Engineer: The site on our target, the beta subunit of an aromatic-ring-hydroxylating dioxygenase from Sulfolobaceae, mixes charged and greasy side chains across a helix, a strand and nearby loops. A binder has to cover the nonpolar surface without stranding charges away from water. We are comparing a ranked series of nanobody variants.

The target sequence is: MFPREELTEFVYKEAMLLDEKKYNEWLELFTDDAFYWIPAWEDEENIVTDPNNDVSILYLPTKREMEIYVKRIMSGKAPAYNPHPRTVRMISNIIAEFNEKDYLWKIRYNWTLYVYRNLYKKLETYVGVTEMGIIKDGNGKFKIKYKKVTLINDFIENGILPLI

The starting nanobody is: QVQLQESGGGLVQPGGSLRLSCAASGFTSDDFVMYWVRQAPEKGLEWVSTIDLDFGDTYYKDSVKGRFTVSRDNAKNTLYLQMNSLKPEDAAQYYCARRVYIGGGYLFKTYRGQGTQVTVSS

Structure prediction before any mutation:
Amino acid sequence: MFPREELTEFVYKEAMLLDEKKYNEWLELFTDDAFYWIPAWEDEENIVTDPNNDVSILYLPTKREMEIYVKRIMSGKAPAYNPHPRTVRMISNIIAEFNEKDYLWKIRYNWTLYVYRNLYKKLETYVGVTEMGIIKDGNGKFKIKYKKVTLINDFIENGILPLI
Amino acid sequence: QVQLQESGGGLVQPGGSLRLSCAASGFTSDDFVMYWVRQAPEKGLEWVSTIDLDFGDTYYKDSVKGRFTVSRDNAKNTLYLQMNSLKPEDAAQYYCARRVYIGGGYLFKTYRGQGTQVTVSS
């Protein structure tokens, strides 16, 4: 049975946790070996393909690195979060398929992230596509094996992005 | 510009100890982690240890926990990996690595040195 409705709700929950600043609950959605990756654009047509050797907007190769990054967010050391912006994520065009080779659900969706920085009275808009690899763990709960976030823009003029 | 140079590798018998050093230059205040990774022949990179540069917390792969200790000498910009009770499965090329901001503080690049070889054999 293909759990399309449950996978869709999981994607919305993940986005809601970030908007509500529930970073510890957000971290619990990931497997220990999960990666979170926002590749940079290499040129007009291509994004980078090797996060270990190429430039990224952000690359967190395991849940441990995500935990360290969240600690920076919560402590005020992360520039994109000092002060914390108000955010909302709009998610659309969710396409899900089961990948038999890797034994996971591959979910791809479009998103829009609005970031309001109240101190500067600035509304920033970011747009892109996310691919998640999702598994069921031994307790039947969905977990994220990877989250790959691609922005449509190749330059961020106004500073460091929050988690998307 | 960022430069990393590992040293301190060598040949050691099982149960022996080595202390690896990573000399670093070009640090910025935006750097927040340094870590050790290793690569055995025909295997991928394997994470070994991380140190949080802001808070000083240390993290270890389970198989090395209790045997390896990562530390930093801030005055010398040097990262250390003290490896005790070495086992044959610890033999690898060891690299220190850091992530740096480029492009005005929104792009990251991971830098690694050339590595230092650790060999464990009787």
């Amino acid at each position: 049975m293909f759990p399309r409705e449950e996978l869709t709700e999981f994607v919305y929950k993940e986005a809601m946790l970030l908007d509500e600043k529930k970073y510890n609950e957000w971290l619990e959605l990931f497997t220990d070996d999960a990666f979170y990756w926002i590749p940079a654009w290499e040129d007009e047509e291509n994004i980078v393909t090797d996060p270990n050797n190429d430039v990224s907007i952000l690359y967190l190769p395991t849940k441990r690195e995500m935990e360290i990054y969240v600690k920076r967010i919560m402590s005020g050391k992360a520039p994109a979060y000092n002060p914390h912006p108000r955010t909302v994520r709009m998610i659309s065009n969710i396409i899900a398929e089961f990948n038999e080779k890797d034994y996971l659900w591959k979910i791809r969706y479009n998103w829009t992230l609005y970031v309001y920085r109240n101190l500067y009275k600035k509304l920033e808009t970011y747009v892109g596509v996310t691919e998640m690899g999702i598994i069921k763990d031994g307790n039947g709960k969905f977990k994220i094996k990877y989250k790959k976030v691609t922005l449509i823009n190749d330059f961020i003029e106004n500073g460091i992005l929050p988690l998307i | 510009q960022v430069q990393l140079q590992e040293s301190g590798g060598g040949l050691v018998q099982p149960g022996g100890s080595l202390r690896l050093s990573c000399a670093a230059s070009g640090f910025t205040s935006d750097d927040f982690v340094m870590y050790w990774v290793r690569q055995a022949p025909e295997k991928g990179l394997e994470w070994v240890s991380t140190i949080d540069l802001d808070f000083g917390d240390t993290y270890y792969k389970d198989s090395v926990k209790g045997r390896f200790t990562v530390s930093r000498d801030n005055a010398k910009n040097t990262l250390y990996l003290q490896m005790n009770s070495l086992k044959p499965e610890d033999a690898a090329q060891y690299y220190c690595a850091r992530r740096v901001y480029i492009g005005g503080g929104y792009l990251f690049k991971t830098y690694r040195g050339q590595g230092t070889q650790v060999t464990v054999s009787s």

Analyst: All structures and outcomes here are computed predictions, and real binding may differ. Numbering is sequential along each chain, without an antibody scheme. Each step is made from, and compared with, the best design so far, called the reference.

Engineer: If F32V is made in CDR1, would you call the result a stronger or weaker binder?

Analyst: Much weaker, by prediction. The binder's F32 lies against I68, Y69 and R72 on the target helix, and with valine the complex has no reliable pose. A short, branched side chain probably cannot span the surface that the ring covers.

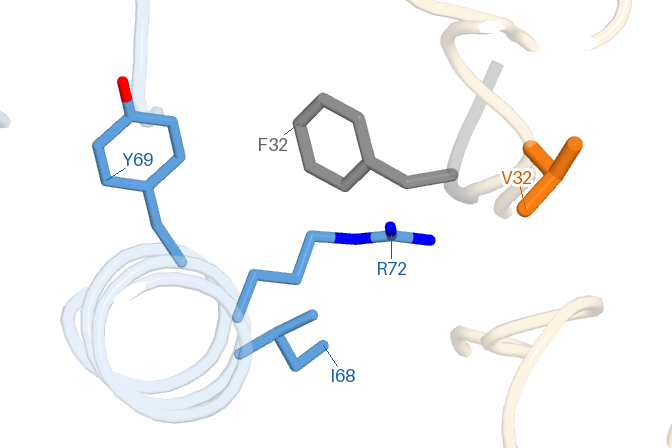
F32V beside target I68, Y69 and R72, with the old side chain gray, the new one orange and target residues blue. Throughout, dashed lines are the polar contacts of just the one model drawn; the text goes by what most predictions agree on, which may be fewer bonds.

Engineer: What happens to binding with G103R, in CDR3?

Analyst: It is predicted to go down. Neither glycine nor arginine makes a lasting contact with the target here, so the contacts do not explain the loss. The loop may need glycine's backbone freedom.

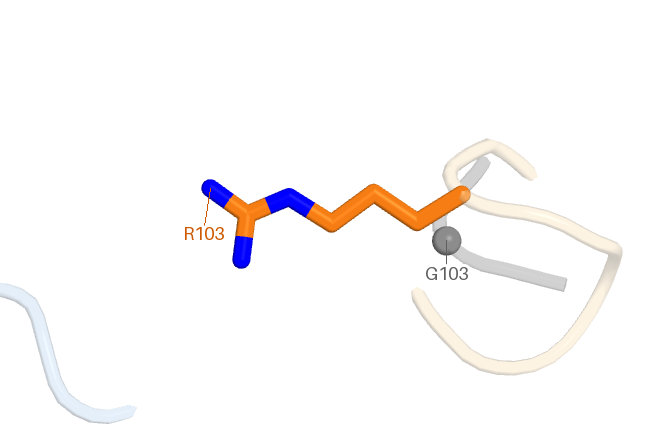
G103R, with no target residue near enough to be drawn.

Engineer: What is the net effect of L107V, also in CDR3?

Analyst: A large predicted loss in binding. The binder's L107 rests on target V55 and I57, where a loop runs into the strand, while the valine variant cannot be placed with confidence. Valine is still hydrophobic but a carbon shorter, which suggests that reach and shape matter here.

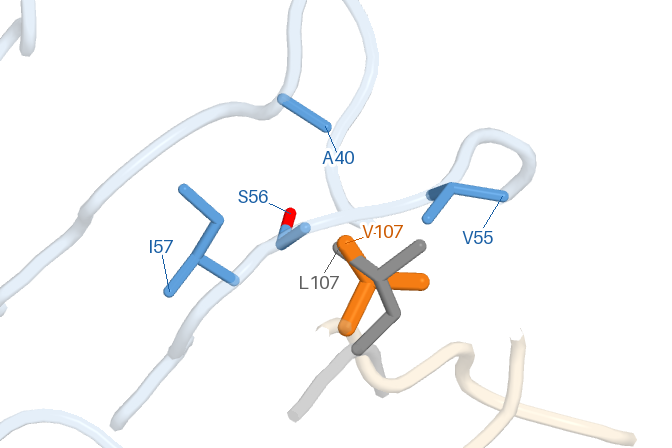
L107V with target A40, V55, S56 and I57.

Engineer: Does the neighboring replacement F108N make the binder stickier?

Analyst: No, far less sticky in the model. The binder's F108 forms a backbone-to-backbone hydrogen bond with target S56 and leans on I57 and L58. Asparagine could offer the same backbone bond, yet no dependable pose emerges. Nonpolar packing may be what holds that pairing in place.

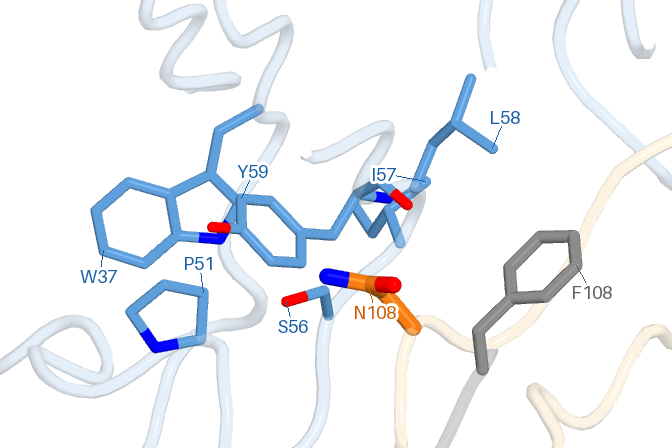
F108N, laid onto the earlier design's pose, with target S56, I57, L58 and Y59.

Engineer: Is Y106I, in CDR3, expected to keep, gain or lose binding?

Analyst: It is expected to lose binding, so the starting design remains the reference. The binder's Y106 sits against target F155 and I156, and with isoleucine the docking becomes uncertain. Hydrophobic character alone does not seem to suffice at this position.

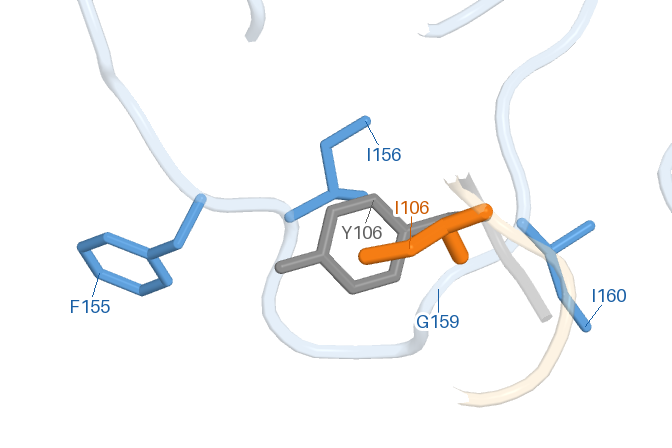
Y106I with target F155, I156, G159 and I160.

Engineer: If D30Y in CDR1 and Y106K in CDR3 are made together, is the binder stronger or weaker?

Analyst: Stronger, by prediction, and both replacements enter the reference. The binder's D30 only grazes target R72, and Y30 has no stable contact. At position 106, the tyrosine's packing gives way to a hydrogen bond from lysine to the backbone of target I156. A long, flexible donor plausibly suits an exposed loop backbone.

Elsewhere, binder F32 gains packing against target E65 and a backbone hydrogen bond to R72, and binder D52 gains a salt bridge with that arginine. Binder R99 loses its hydrogen bond to the backbone of target Y59, and binder F108 loses contact with target I57. This step alone cannot credit either replacement.

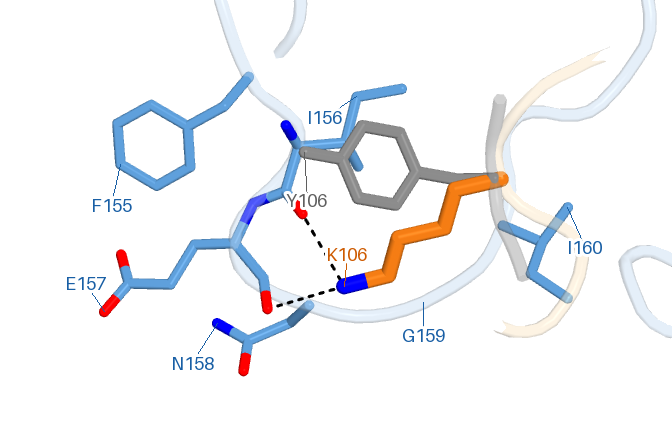
Y106K with the target stretch from F155 to I160.

Engineer: What happens to binding in the CDR3 variant Y101L?

Analyst: Predicted binding drops sharply. The binder's Y101 lies against target Y69, whereas leucine merely brushes R72. The contacts that binder F32 and D52 have just gained with target E65 and R72 also vanish. The aromatic ring may help seat neighboring loops on the helix.

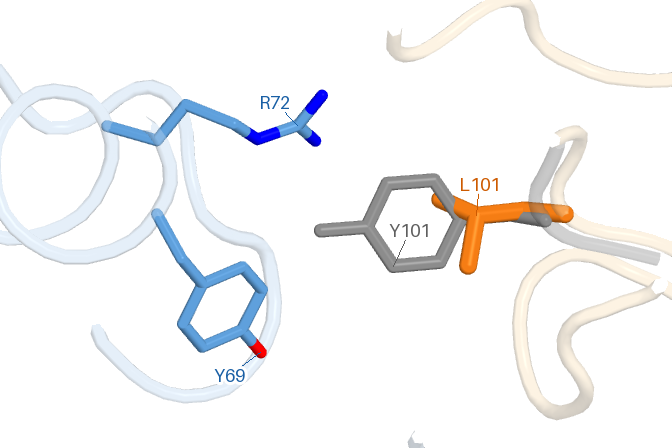
Y101L with target Y69 and R72.

Engineer: What is the net effect of combining G104I and L107V in CDR3?

Analyst: A large net loss in computed binding. In the reference, G104 lightly touches target I160 and L107 covers target V55 and I57, but the variant has no trustworthy pose. L107V is very damaging alone in the starting design and could account for this, so G104I cannot be judged separately.

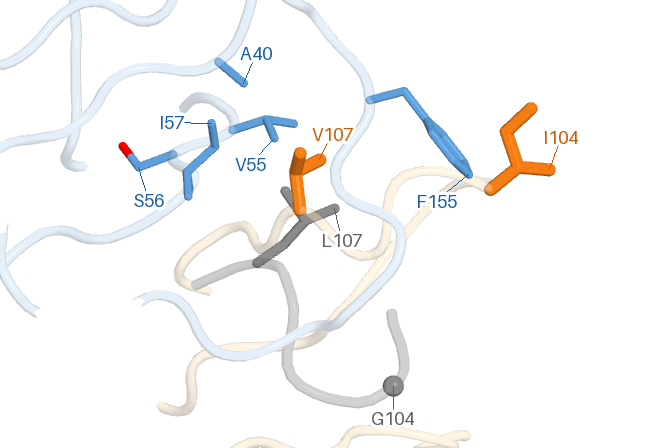
L107V and G104I with target A40, V55, S56, I57 and F155.

Engineer: Does R99I, near the start of CDR3, make the binder stickier?

Analyst: No, it is predicted to be much less sticky. In this reference, R99 lies along target Y59 and P61 and forms a salt bridge with E65. With isoleucine, the model cannot settle on a bound arrangement. The likely cost is both the charge and the long reach of arginine.

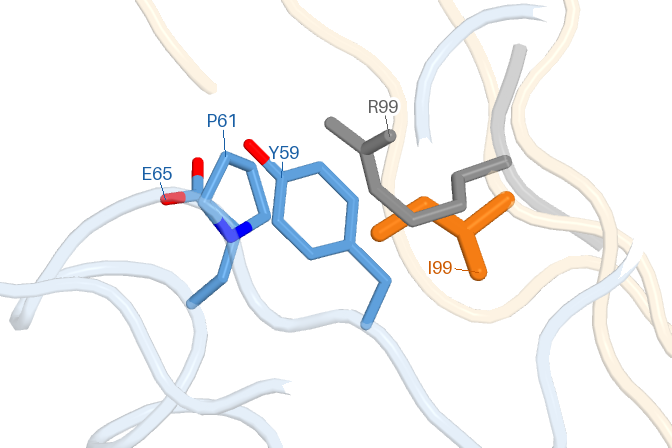
R99I with target Y59, P61 and E65.

Engineer: At the same position, does R99Y keep, gain or lose binding?

Analyst: It is expected to lose binding, though less severely than R99I. The tyrosine contacts target Y59 and hydrogen bonds to its backbone, but the E65 salt bridge and P61 contact are gone. Binder S29 gains a backbone hydrogen bond to target R72, while binder F32 and D52 again lose their added contacts. I infer that a large polar ring replaces only part of what arginine supplies.

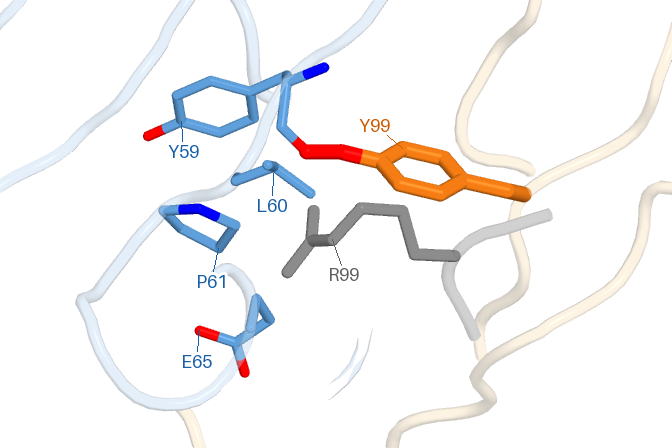
R99Y with target Y59, L60, P61 and E65.

Engineer: Would you call D57E, in CDR2, a stronger or weaker binder?

Analyst: Far weaker in the prediction. Both acids form a salt bridge with target K71, so the local contact does not explain it. However, binder F32 loses its packing on target E65 and its backbone bond to R72, and binder D52 loses its bridge to R72. Accommodating the extra methylene may shift the binder on the helix.

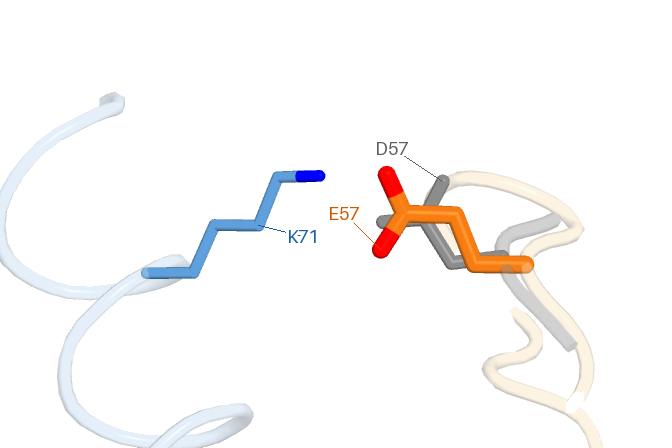
D57E with target K71.

Engineer: What happens to binding with D54S, also in the binder's CDR2?

Analyst: It is expected to fall steeply. The aspartate nestles against target R72 and K77 and forms a salt bridge with R72, whereas the serine variant has no convincing placement. A small neutral side chain probably leaves this positive patch poorly compensated.

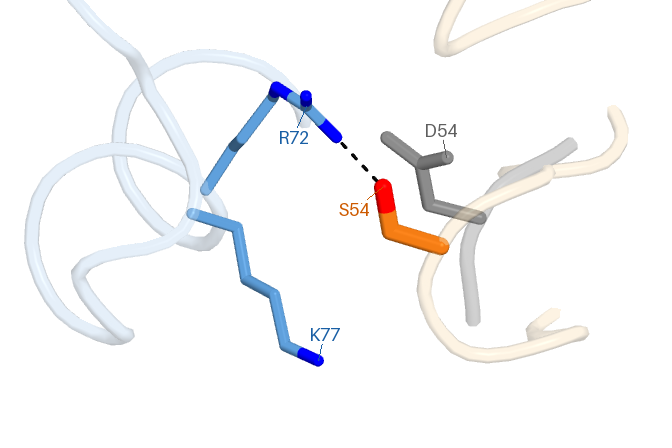
D54S with target R72 and K77.

Engineer: Back in CDR3, what is the net effect of F108M?

Analyst: A predicted net gain in binding, and this becomes the reference. Methionine preserves the backbone bond with target S56 and the packing on L58 and Y59 that phenylalanine has at this stage, and it also presses against S56. Binder D31 gains a backbone hydrogen bond to target R72, while binder Y101 loses contact with target Y69. Taken with F108N, this suggests the strand favors a sizable nonpolar partner, with a flexible chain fitting better than a rigid ring.

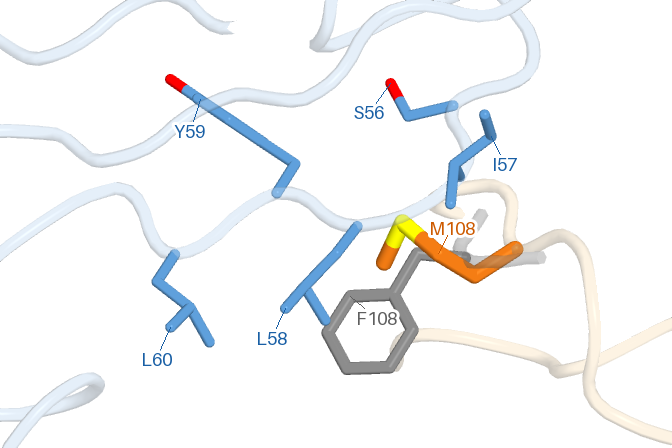
F108M with target S56, I57, L58, Y59 and L60.

Engineer: Does Y30D, which restores the starting residue in CDR1, make the binder stickier?

Analyst: Yes, stickier as modelled, and the replacement is carried forward. By now binder Y30 rests on target P79 and I160, while aspartate has no persistent contact. Binder Y101 gains packing against target R72, and binder D31 loses its backbone bond to it. These contacts do not clearly explain the gain, though a negative charge may suit the positive surroundings. The result also suggests that Y106K drives the earlier paired improvement.

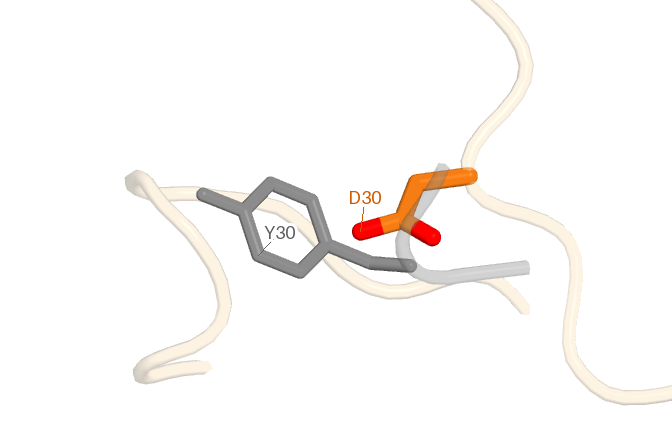
Y30D, with the old binder laid onto the new pose and no target residue near enough to be drawn.

Engineer: With F32H in CDR1 and D57Q in CDR2 together, is binding kept, gained or lost?

Analyst: A heavy loss is expected, so the reference stands. The binder's F32 spreads across target L60, E65, I68, Y69 and R72, while histidine only skims R72. Glutamine touches target K71 and hydrogen bonds to it, but gives up the salt bridge. Binder R99 loses its packing on target Y59 and P61, and binder Y101 its packing on R72. A new hydrogen bond from binder T50 to target E65 and contact between binder M108 and target S56 do not compensate. The more polar ring and the missing charge may both contribute, but their effects cannot be separated.

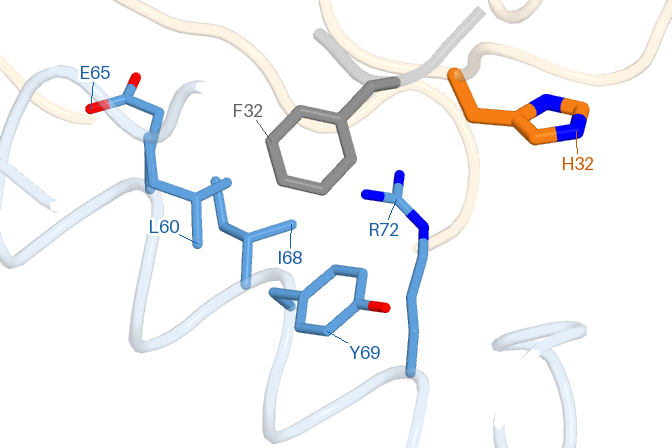
F32H with target L60, E65, I68, Y69 and R72.

Engineer: Which design ranks highest overall?

Analyst: The reference from the Y30D step. It differs from the start only by Y106K and F108M, is predicted to bind far better, and has a confidently modelled interface.

Its sequence is: QVQLQESGGGLVQPGGSLRLSCAASGFTSDDFVMYWVRQAPEKGLEWVSTIDLDFGDTYYKDSVKGRFTVSRDNAKNTLYLQMNSLKPEDAAQYYCARRVYIGGGKLMKTYRGQGTQVTVSS

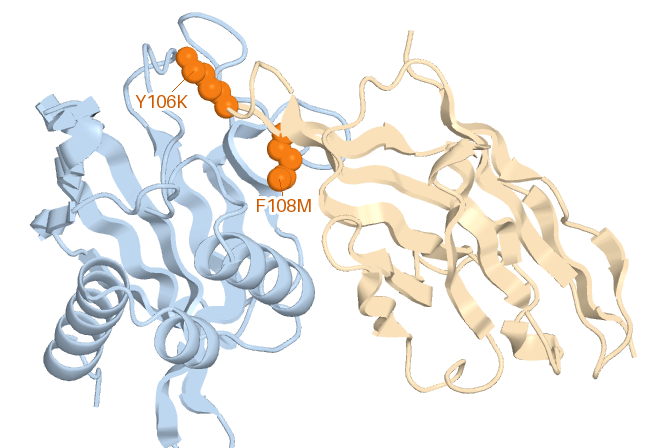
The whole final complex, with the target pale blue, the binder pale orange and the side chains changed by Y106K and F108M as orange spheres.

Engineer: What does this target want from a binder?

Analyst: Against the target helix, the predictions favor aromatic rings at binder F32 and Y101, surrounded by matched charges. Binder D54 pairs with target R72, binder D57 with target K71, and binder R99 with target E65. Binder V33, F55 and Y59 also cover the helix, though no step tests them.

Along the target strand, they favor nonpolar side chains with enough reach: binder L107 on target V55 and I57, and binder M108 on target L58 and Y59, with its backbone bonded to S56. At binder position 106, they appear to favor lysine donating a hydrogen bond to the backbone of target I156.

They disfavor valine at binder positions 32 and 107, leucine at 101, isoleucine at 106, asparagine at 108, arginine in place of G103, and removal of the paired charges. Even conservative replacements call for caution, since a single carbon less in L107V or more in D57E brings a large predicted loss.